The target is a VRR-NUC domain protein from Selenomonas.

Target sequence: MLSRGGRKKVEKILRLHIDHESWIEQAFVREVKKRGGLALKFVSPGRVGVPDRIVLIPGGRCVFAEIKAPGKKLRKLQIAAHRVIHGFGLEVSVVSSLEEVKTFCERYFGQGIHTASVSAVRD

Starting minibinder sequence: MSEEYEFGEFSEEEEREIDRVEEEVLREAGELSEEDVALIEEVDRKMRENFKSFLREEPGSMSEEDRKEMFQIFLEKMREVLKKALAEQ

Backbone model:
């Protein structure tokens, strides 16, 4: 019994709230939190192309993250913004799959086998 | 003739969990028009298919634990979207 206006409302809701990037981004936020980090939404009013998230990492570090659907390319303004950030010696990671979420977390949080005491003994 | 796994499909338990989320949202909403019910049914159907399509298209293999975690993310999103759909009428 859904009217034409109701069908268009559904299409709008789904378009705004459900896409491939949103599933990846939510998984990213959750995995970072599980590892003791915090992936905050990053917004810079008046500056376009900034990364989607800033990731706070225990030990006084941060890394920016850009979430993209598989096969999607960075826009020119995103590339420019990433270069500026790199120029300050900070990192921007582009994450486009659940596998890349895991790779990101392994790089910046490790797999839980590296502790200060253990790493100091065998590294 | 059989399928060895049904990666892009919900199990009976998963379908019951989805139904429980939907029932909770509808119960919290109170009185609903016939149009509101139709809206919820259509959003529910489309969200289920969208998530299943994501599972089929995700590159690389997904462990059973990863699937369970993604399913919990789906449930949270379903609750959020259904509530927003009812609030915007």
């Amino acid at each position: 019994m859904l009217s034409r206006g109701g069908r268009k409302k559904v299409e709008k809701i789904l378009r705004l709230h459900i896409d491939h990037e949103s599933w990846i981004e939510q998984a990213f936020v959750r995995e970072v939190k599980k590892r003791g980090g915090l992936a905050l939404k990053f917004v810079s009013p008046g500056r376009v192309g900034v990364p989607d998230r800033i990731v706070l990492i225990p030990g006084g570090r941060c890394v920016f993250a850009e979430i993209k659907a598989p096969g999607k390319k960075l826009r020119k303004l995103q590339i420019a913004a990433h270069r500026v950030i790199h120029g300050f010696g900070l990192e921007v990671s582009v994450v486009s799959s659940l596998e890349e979420v895991k790779t990101f977390c392994e790089r910046y949080f490790g797999q839980g086998i590296h502790t200060a005491s253990v790493s100091a003994v065998r590294d | 003739m059989s399928e060895e796994y049904e990666f892009g499909e919900f199990s009976e338990e998963e379908e019951r969990e989805i139904d429980r989320v939907e029932e909770e949202v509808l119960r919290e909403a109170g009185e609903l028009s016939e149009e509101d019910v139709a809206l919820i049914e259509e959003v529910d159907r489309k969200m289920r298919e969208n998530f299943k399509s994501f599972l089929r298209e995700e590159p690389g293999s997904m462990s059973e634990e990863d699937r369970k975690e993604m399913f919990q993310i789906f449930l949270e999103k379903m609750r959020e979207v259904l509530k927003k759909a009812l609030a915007e009428q």

All the structures and outcomes here are predictions from computation, and none has been checked by experiment.

## Candidate 1: F54I

With F54I, predicted affinity is far lower than for the starting design. Phe54, on the binder's second helix, rests against the target's His20, Trp23 and Ile24. With isoleucine there, the complex can no longer be modelled with confidence. A shorter, branched side chain probably cannot cover the surface that the flat ring does.

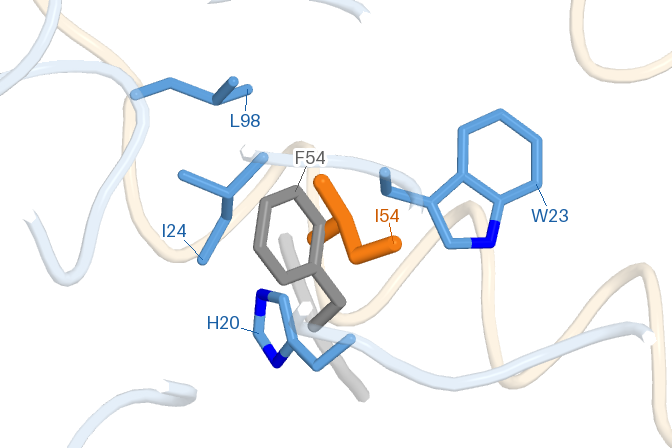
F54I is shown beside target His20, Trp23, Ile24 and Leu98, with the old side chain in gray, the new one in orange and the target's residues in blue. Only one of the repeated predictions is pictured each time, with dashes for its possible hydrogen bonds; a bond that most other predictions lack is treated as absent in the text.

## Candidate 2: F54M

F54M is expected to make a much weaker binder than the starting design, which remains the running best. Methionine is longer and more flexible than isoleucine, yet it too leaves the binding mode uncertain. Hydrophobicity alone seems insufficient next to the target's His20 and Trp23, whose rings may favor an aromatic partner.

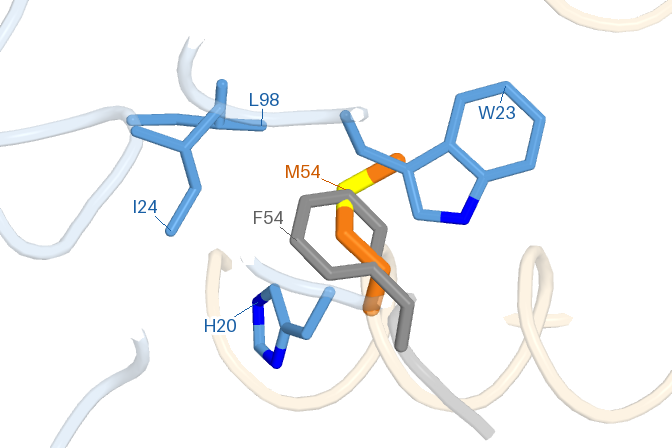
F54M is shown with target His20, Trp23, Ile24 and Leu98.

## Candidate 3: E35L

Predicted affinity is essentially unchanged by E35L, and the swap is not kept. Glu35, early in the binder's second helix, hydrogen-bonds to Ser3 near the target's N-terminus. Leucine cannot make that bond and only grazes the target's Leu2. This suggests that the hydrogen bond is worth little, as is common for polar contacts exposed to water.

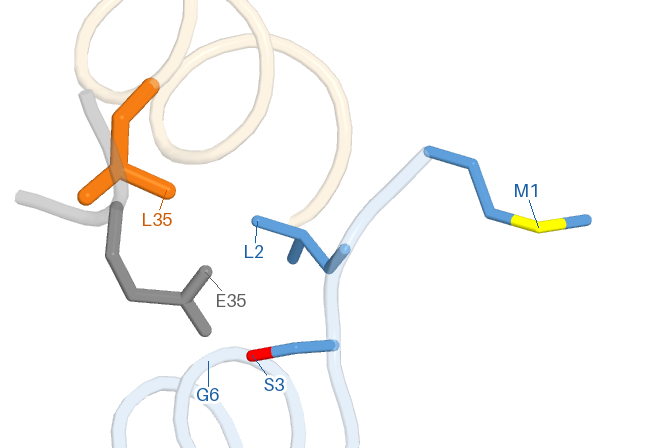
E35L is shown with target Met1, Leu2, Ser3 and Gly6.

## Candidate 4: E42P/V43H/E88W

E42P/V43H/E88W leaves predicted affinity far below that of the running best. In the binder's second helix, Glu42 lies against the target's Leu2 and Val10, and Val43 also meets Val10. Glu88, in the binder's tail, makes a backbone hydrogen bond to the target's Lys9. The variant has no dependable placement on the target. Proline can disrupt a helix, histidine brings polarity to a hydrophobic contact, and tryptophan adds considerable bulk, but their effects cannot be separated here.

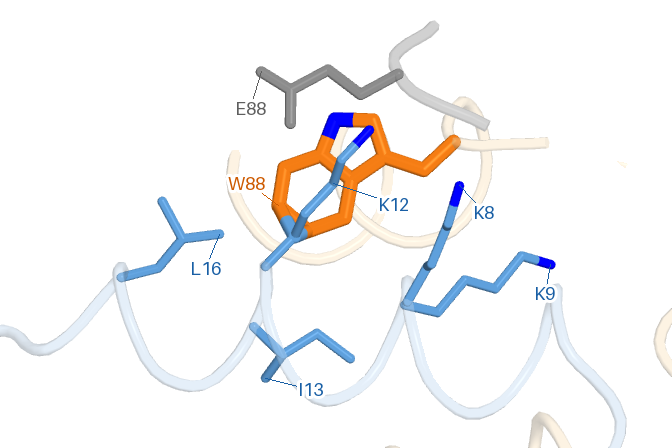
E88W is shown with target Lys8, Lys9, Lys12, Ile13 and Leu16.

## Candidate 5: E57L

The E57L candidate is expected to bind about as strongly as the running best, which stays in place. Glu57, at the end of the binder's second helix, only brushes the target's His20, whereas leucine sits against it. The binder's Ser53 and the backbone of its Phe54 gain hydrogen bonds to His20, while its Pro59 loses contact with the target's Pro70. These changes may offset one another, or may all matter little.

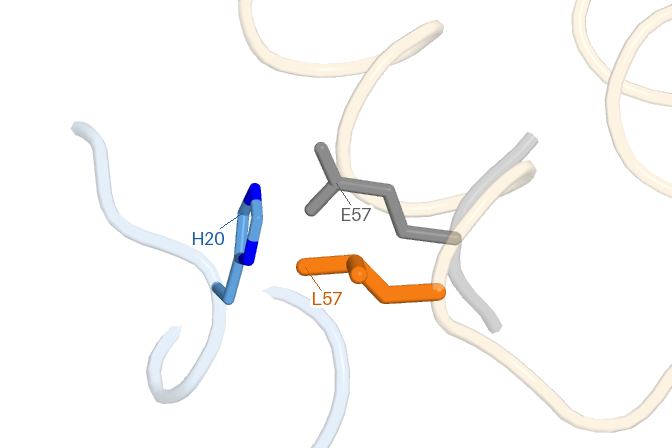
E57L is shown with target His20.

## Candidate 6: L39E/F51H/E69D

A much weaker binder is expected from L39E/F51H/E69D, so the starting design is retained. On the binder's second helix, Leu39 lightly touches the target's Leu2, Gly6, Lys9 and Val10, and Phe51 leans on its Trp23. Glu69, on the binder's third helix, forms a salt bridge with the target's Lys34 while lying near its like-charged Glu31. No reliable complex emerges after the swaps. Making hydrophobic positions polar is a plausible cause, though this candidate cannot single out any swap.

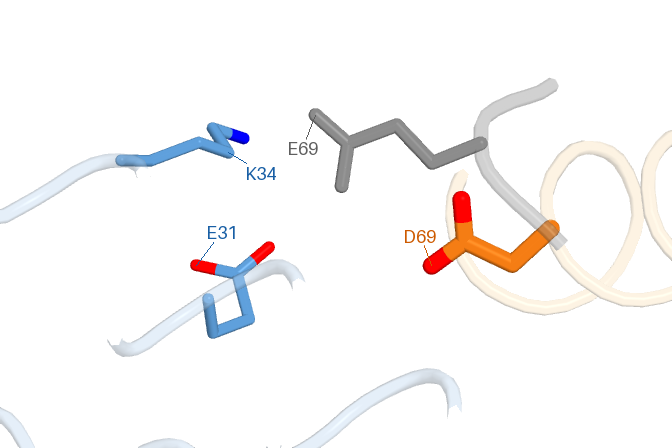
E69D is shown with target Glu31 and Lys34, the variant being laid onto the earlier design's pose.

## Candidate 7: K77M

Predicted affinity is higher with K77M, and this candidate becomes the running best. Lys77, on the binder's third helix, lies along the target's His17 and Trp23 and hydrogen-bonds to the His17 backbone. Methionine gives up the His17 contacts, keeps Trp23 and reaches the target's Ile18 and Gln26. Elsewhere, the binder's Ala38 and Met47 pick up the target's Met1 and Leu14, respectively. A flexible, uncharged chain probably suits the hydrophobic surface of Ile18 and Trp23 better than lysine, whose charge is costly to shield from water.

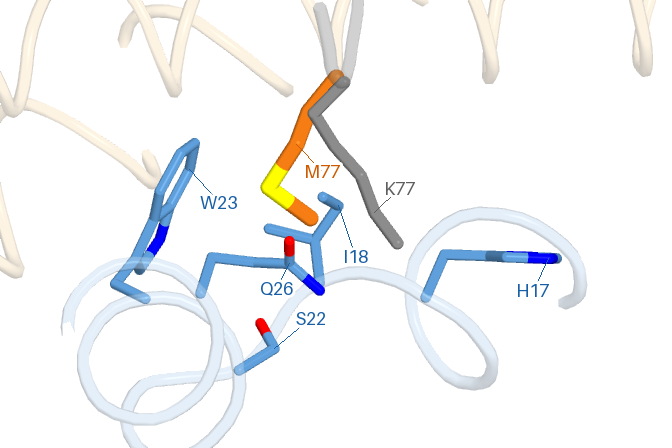
K77M is shown with target His17, Ile18, Ser22, Trp23 and Gln26.

## Candidate 8: F54M

Adding F54M to the design that carries Met77 makes predicted affinity much lower, and the swap is dropped. The binder's Phe54 now touches the target's Leu98 as well as His20, Trp23 and Ile24. With methionine, the modelled complex is again unreliable, so the gain at binder position 77 does not appear to make the ring dispensable.

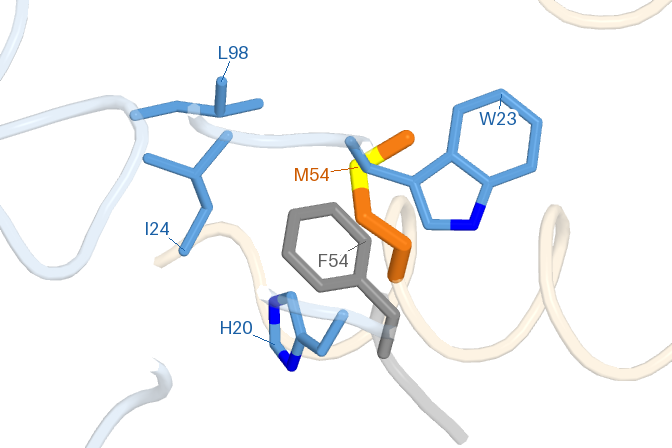
F54M is shown among target His20, Trp23, Ile24 and Leu98.

## Candidate 9: M70L

M70L is expected to give a far weaker binder than the running best. Met70, on the binder's third helix, fits against the target's Trp23 and Leu98, and the leucine variant cannot be placed with confidence. The two side chains are similar in size and both hydrophobic, so shape is the likely difference. Leucine's branched end may not fit where methionine's slender chain does.

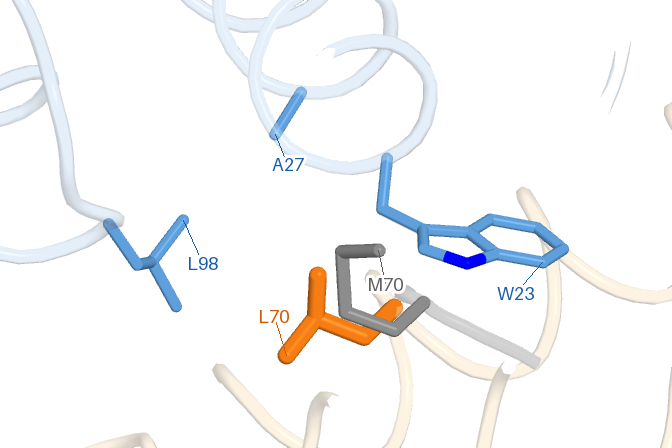
M70L is shown with target Trp23, Ala27 and Leu98.

## Candidate 10: L39M/I40V/A85V

L39M/I40V/A85V is expected to be a stronger binder, and all three swaps are carried forward. At binder position 39, methionine keeps leucine's contacts with the target's Leu2 and Val10 and adds Gly6. Neither isoleucine nor valine at position 40 touches the target consistently.

Near the end of the binder's third helix, Ala85 only skims the target's Ile13. Valine nestles against both Val10 and Ile13, and its backbone hydrogen-bonds to the target's Lys9. Fuller hydrophobic coverage of this stretch of target helix could explain the gain, but the credit belongs to the set as a whole.

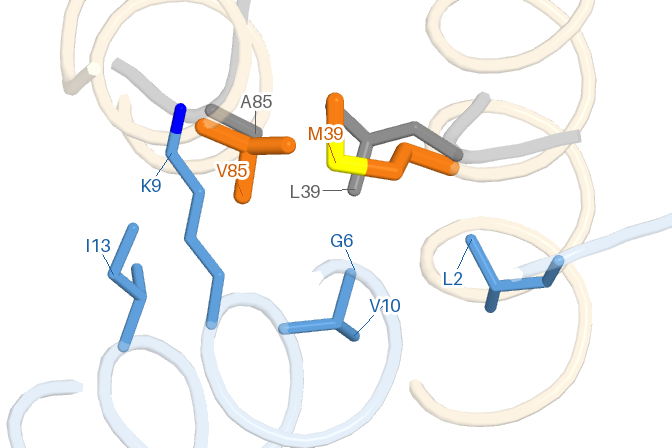
L39M and A85V are shown with target Leu2, Gly6, Lys9, Val10 and Ile13.

## Candidate 11: E34D/F51M/Q89S

For E34D/F51M/Q89S, predicted affinity is lower than for the new running best, and the swaps are discarded. Shortening the binder's Glu34 to aspartate removes a faint contact with the target's Met1. Met51 still meets the target's Trp23, and the binder's last residue grazes the target's Lys9 as either glutamine or serine. The binder's Val81 also loses contact with the target's Ile18. These modest changes do not clearly account for the decline.

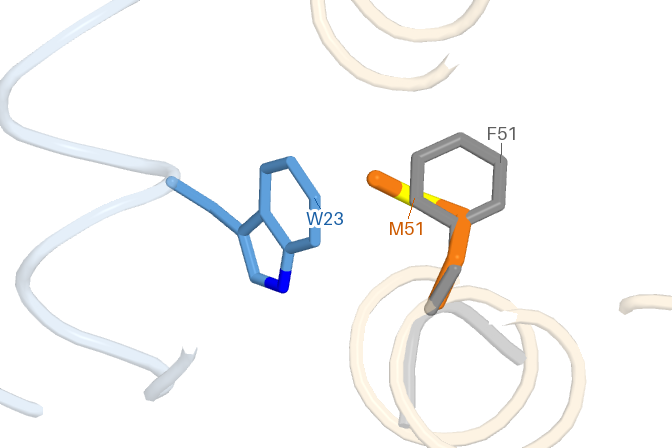
F51M is shown with target Trp23.

## Candidate 12: F54L

Predicted affinity is far lower with F54L than for the running best. Phenylalanine's packing across the target's His20, Trp23, Ile24 and Leu98 gives way to an uncertain binding mode. Leucine branches at the same carbon as phenylalanine but lacks its broad face. Together with the isoleucine and methionine results, this points to a need for the ring's size and flatness.

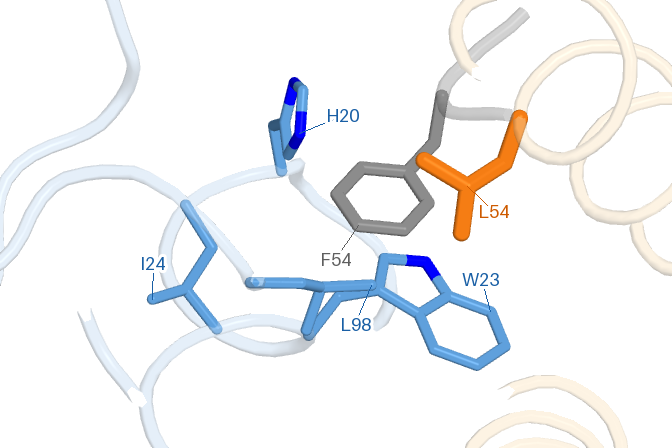
F54L is shown with target His20, Trp23, Ile24 and Leu98.

## Candidate 13: E42M/M47D/F54L

The combination E42M/M47D/F54L is expected to be a much weaker binder, leaving the running best as it is. No trustworthy arrangement is found for the complex. The swaps alter the binder's contacts with the target's Leu2 and Val10 at position 42, with Leu14 and Ile18 at position 47, and with the Trp23 patch at position 54. Aspartate is chemically a poor match for leucine and isoleucine. However, F54L alone already causes a loss this severe, so the other swaps cannot be judged.

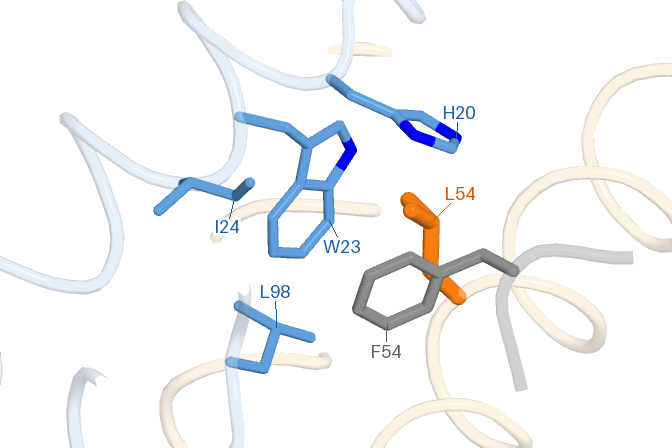
The F54L swap of this candidate is shown with target His20, Trp23, Ile24 and Leu98.

## Candidate 14: F51L

F51L leaves predicted affinity about level with the running best and is not adopted. Leucine takes over phenylalanine's contact with the target's Trp23. The binder's Met77 gains the target's Ser22, while its Met39 loses the target's Gly6. Unlike position 54, binder position 51 seems able to do without a ring, so neighbors that touch the same tryptophan can have quite different requirements.

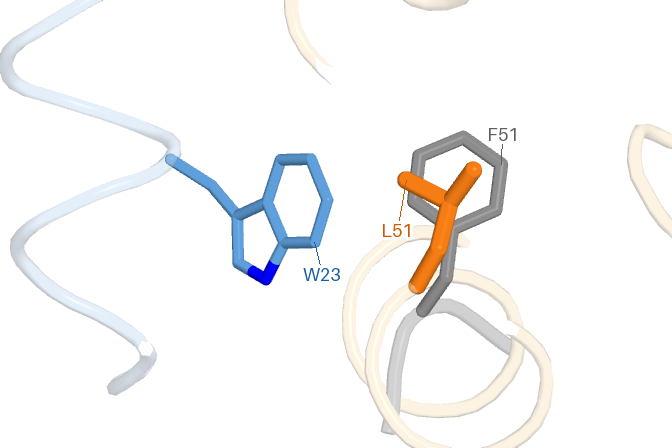
F51L is shown with target Trp23.

## Candidate 15: M77Y

With M77Y, the design is expected to be a weaker binder, so Met77 stays. Tyrosine keeps the target's Trp23 and Gln26 but trades Ile18 for His17, hydrogen-bonding to both its side chain and its backbone. Other contacts shift too. The binder's Met47 moves from the target's Leu14 to Trp23, and its Met39 gains the target's Lys9. The binder's Glu58 and Pro59 lose the target's His20 and Ser97, respectively.

Lysine and tyrosine at position 77 both bond to His17, and both fare worse than methionine. Hydrophobic contact with Ile18 may therefore be worth more than those hydrogen bonds.

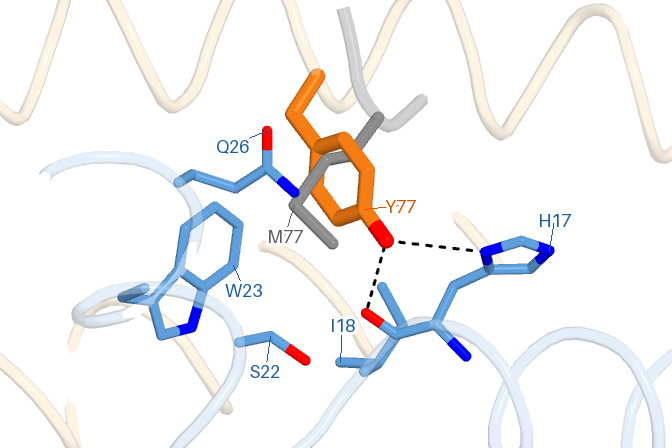
M77Y is shown with target His17, Ile18, Ser22, Trp23 and Gln26.

## Candidate 16: E69D

On its own, E69D gives higher predicted affinity and joins the running best. Glutamate and aspartate at this third-helix position of the binder both form salt bridges with the target's Arg30 and Lys34, and both lie near its Glu31. The local contacts thus do not explain the gain.

The shorter side chain may let the helix settle differently, since the binder's Met47 gains the target's Trp23 and its Met77 gains Ser22. The result also suggests that the loss in candidate 6 came from the accompanying swaps, although the background there was different.

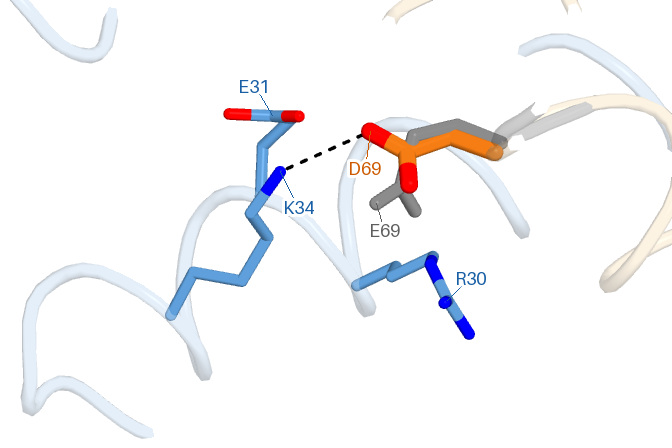
E69D is shown with target Arg30, Glu31 and Lys34.

## Candidate 17: K84E

Predicted affinity is lower after K84E, and the running best keeps its lysine. Lys84, late in the binder's third helix, lies against the target's Ile13 and His17. Glutamate retains these contacts and adds a hydrogen bond to His17. Meanwhile, the binder's Val81 shifts from the target's Ile18 to His17, and its Met77 loses the target's Ser22. As with M77Y, a new bond to His17 accompanies lost packing on Ile18, which may be the more important change.

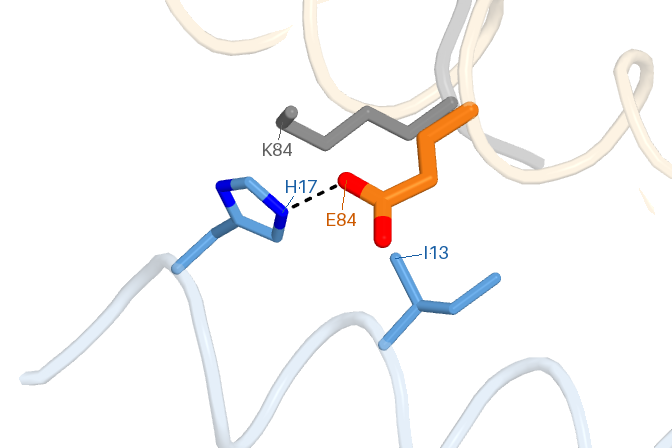
K84E is shown with target Ile13 and His17.

## The final design

Candidate 16 is the best design overall, differing from the start by L39M/I40V/E69D/K77M/A85V. Its interface is modelled with confidence, and it is expected to be a far stronger binder than the starting design.

Final sequence: MSEEYEFGEFSEEEEREIDRVEEEVLREAGELSEEDVAMVEEVDRKMRENFKSFLREEPGSMSEEDRKDMFQIFLEMMREVLKKVLAEQ

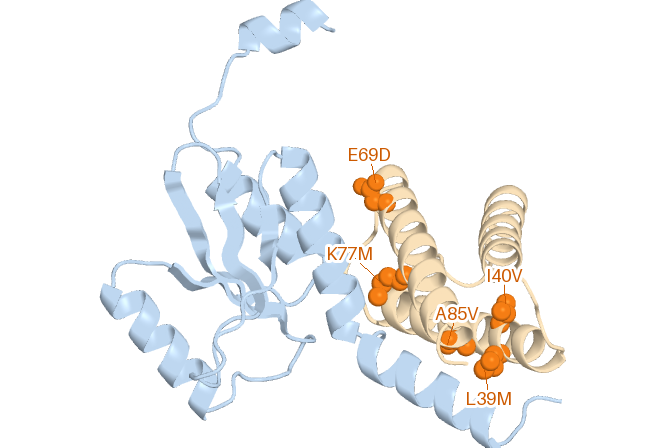
The whole final complex is shown with the target in pale blue, the binder in pale orange and the side chains that differ from the start as orange spheres.

## What this target wants from a binder

The predictions favor closely fitted hydrophobic packing around the target's Trp23, extending to Ile18, Ile24 and Leu98. On the binder, that means phenylalanine at position 54 and flexible methionines at 70 and 77. Position 51 accepts either phenylalanine or leucine.

Toward the target's N-terminus, the predictions favor nonpolar cover for Leu2, Val10 and Ile13. The binder's Met39 and Val85 supply it, though their benefit is seen only together and with Val40. Facing the target's Arg30 and Lys34, a short acidic side chain is preferred at binder position 69. Leucine at binder position 35 or 57 makes little difference.

The swaps to avoid, on these predictions, are aliphatic replacements for the binder's Phe54, leucine in place of Met70, and polar side chains at 77 or 84 that gain hydrogen bonds to the target's His17 while the binder loses packing on Ile18.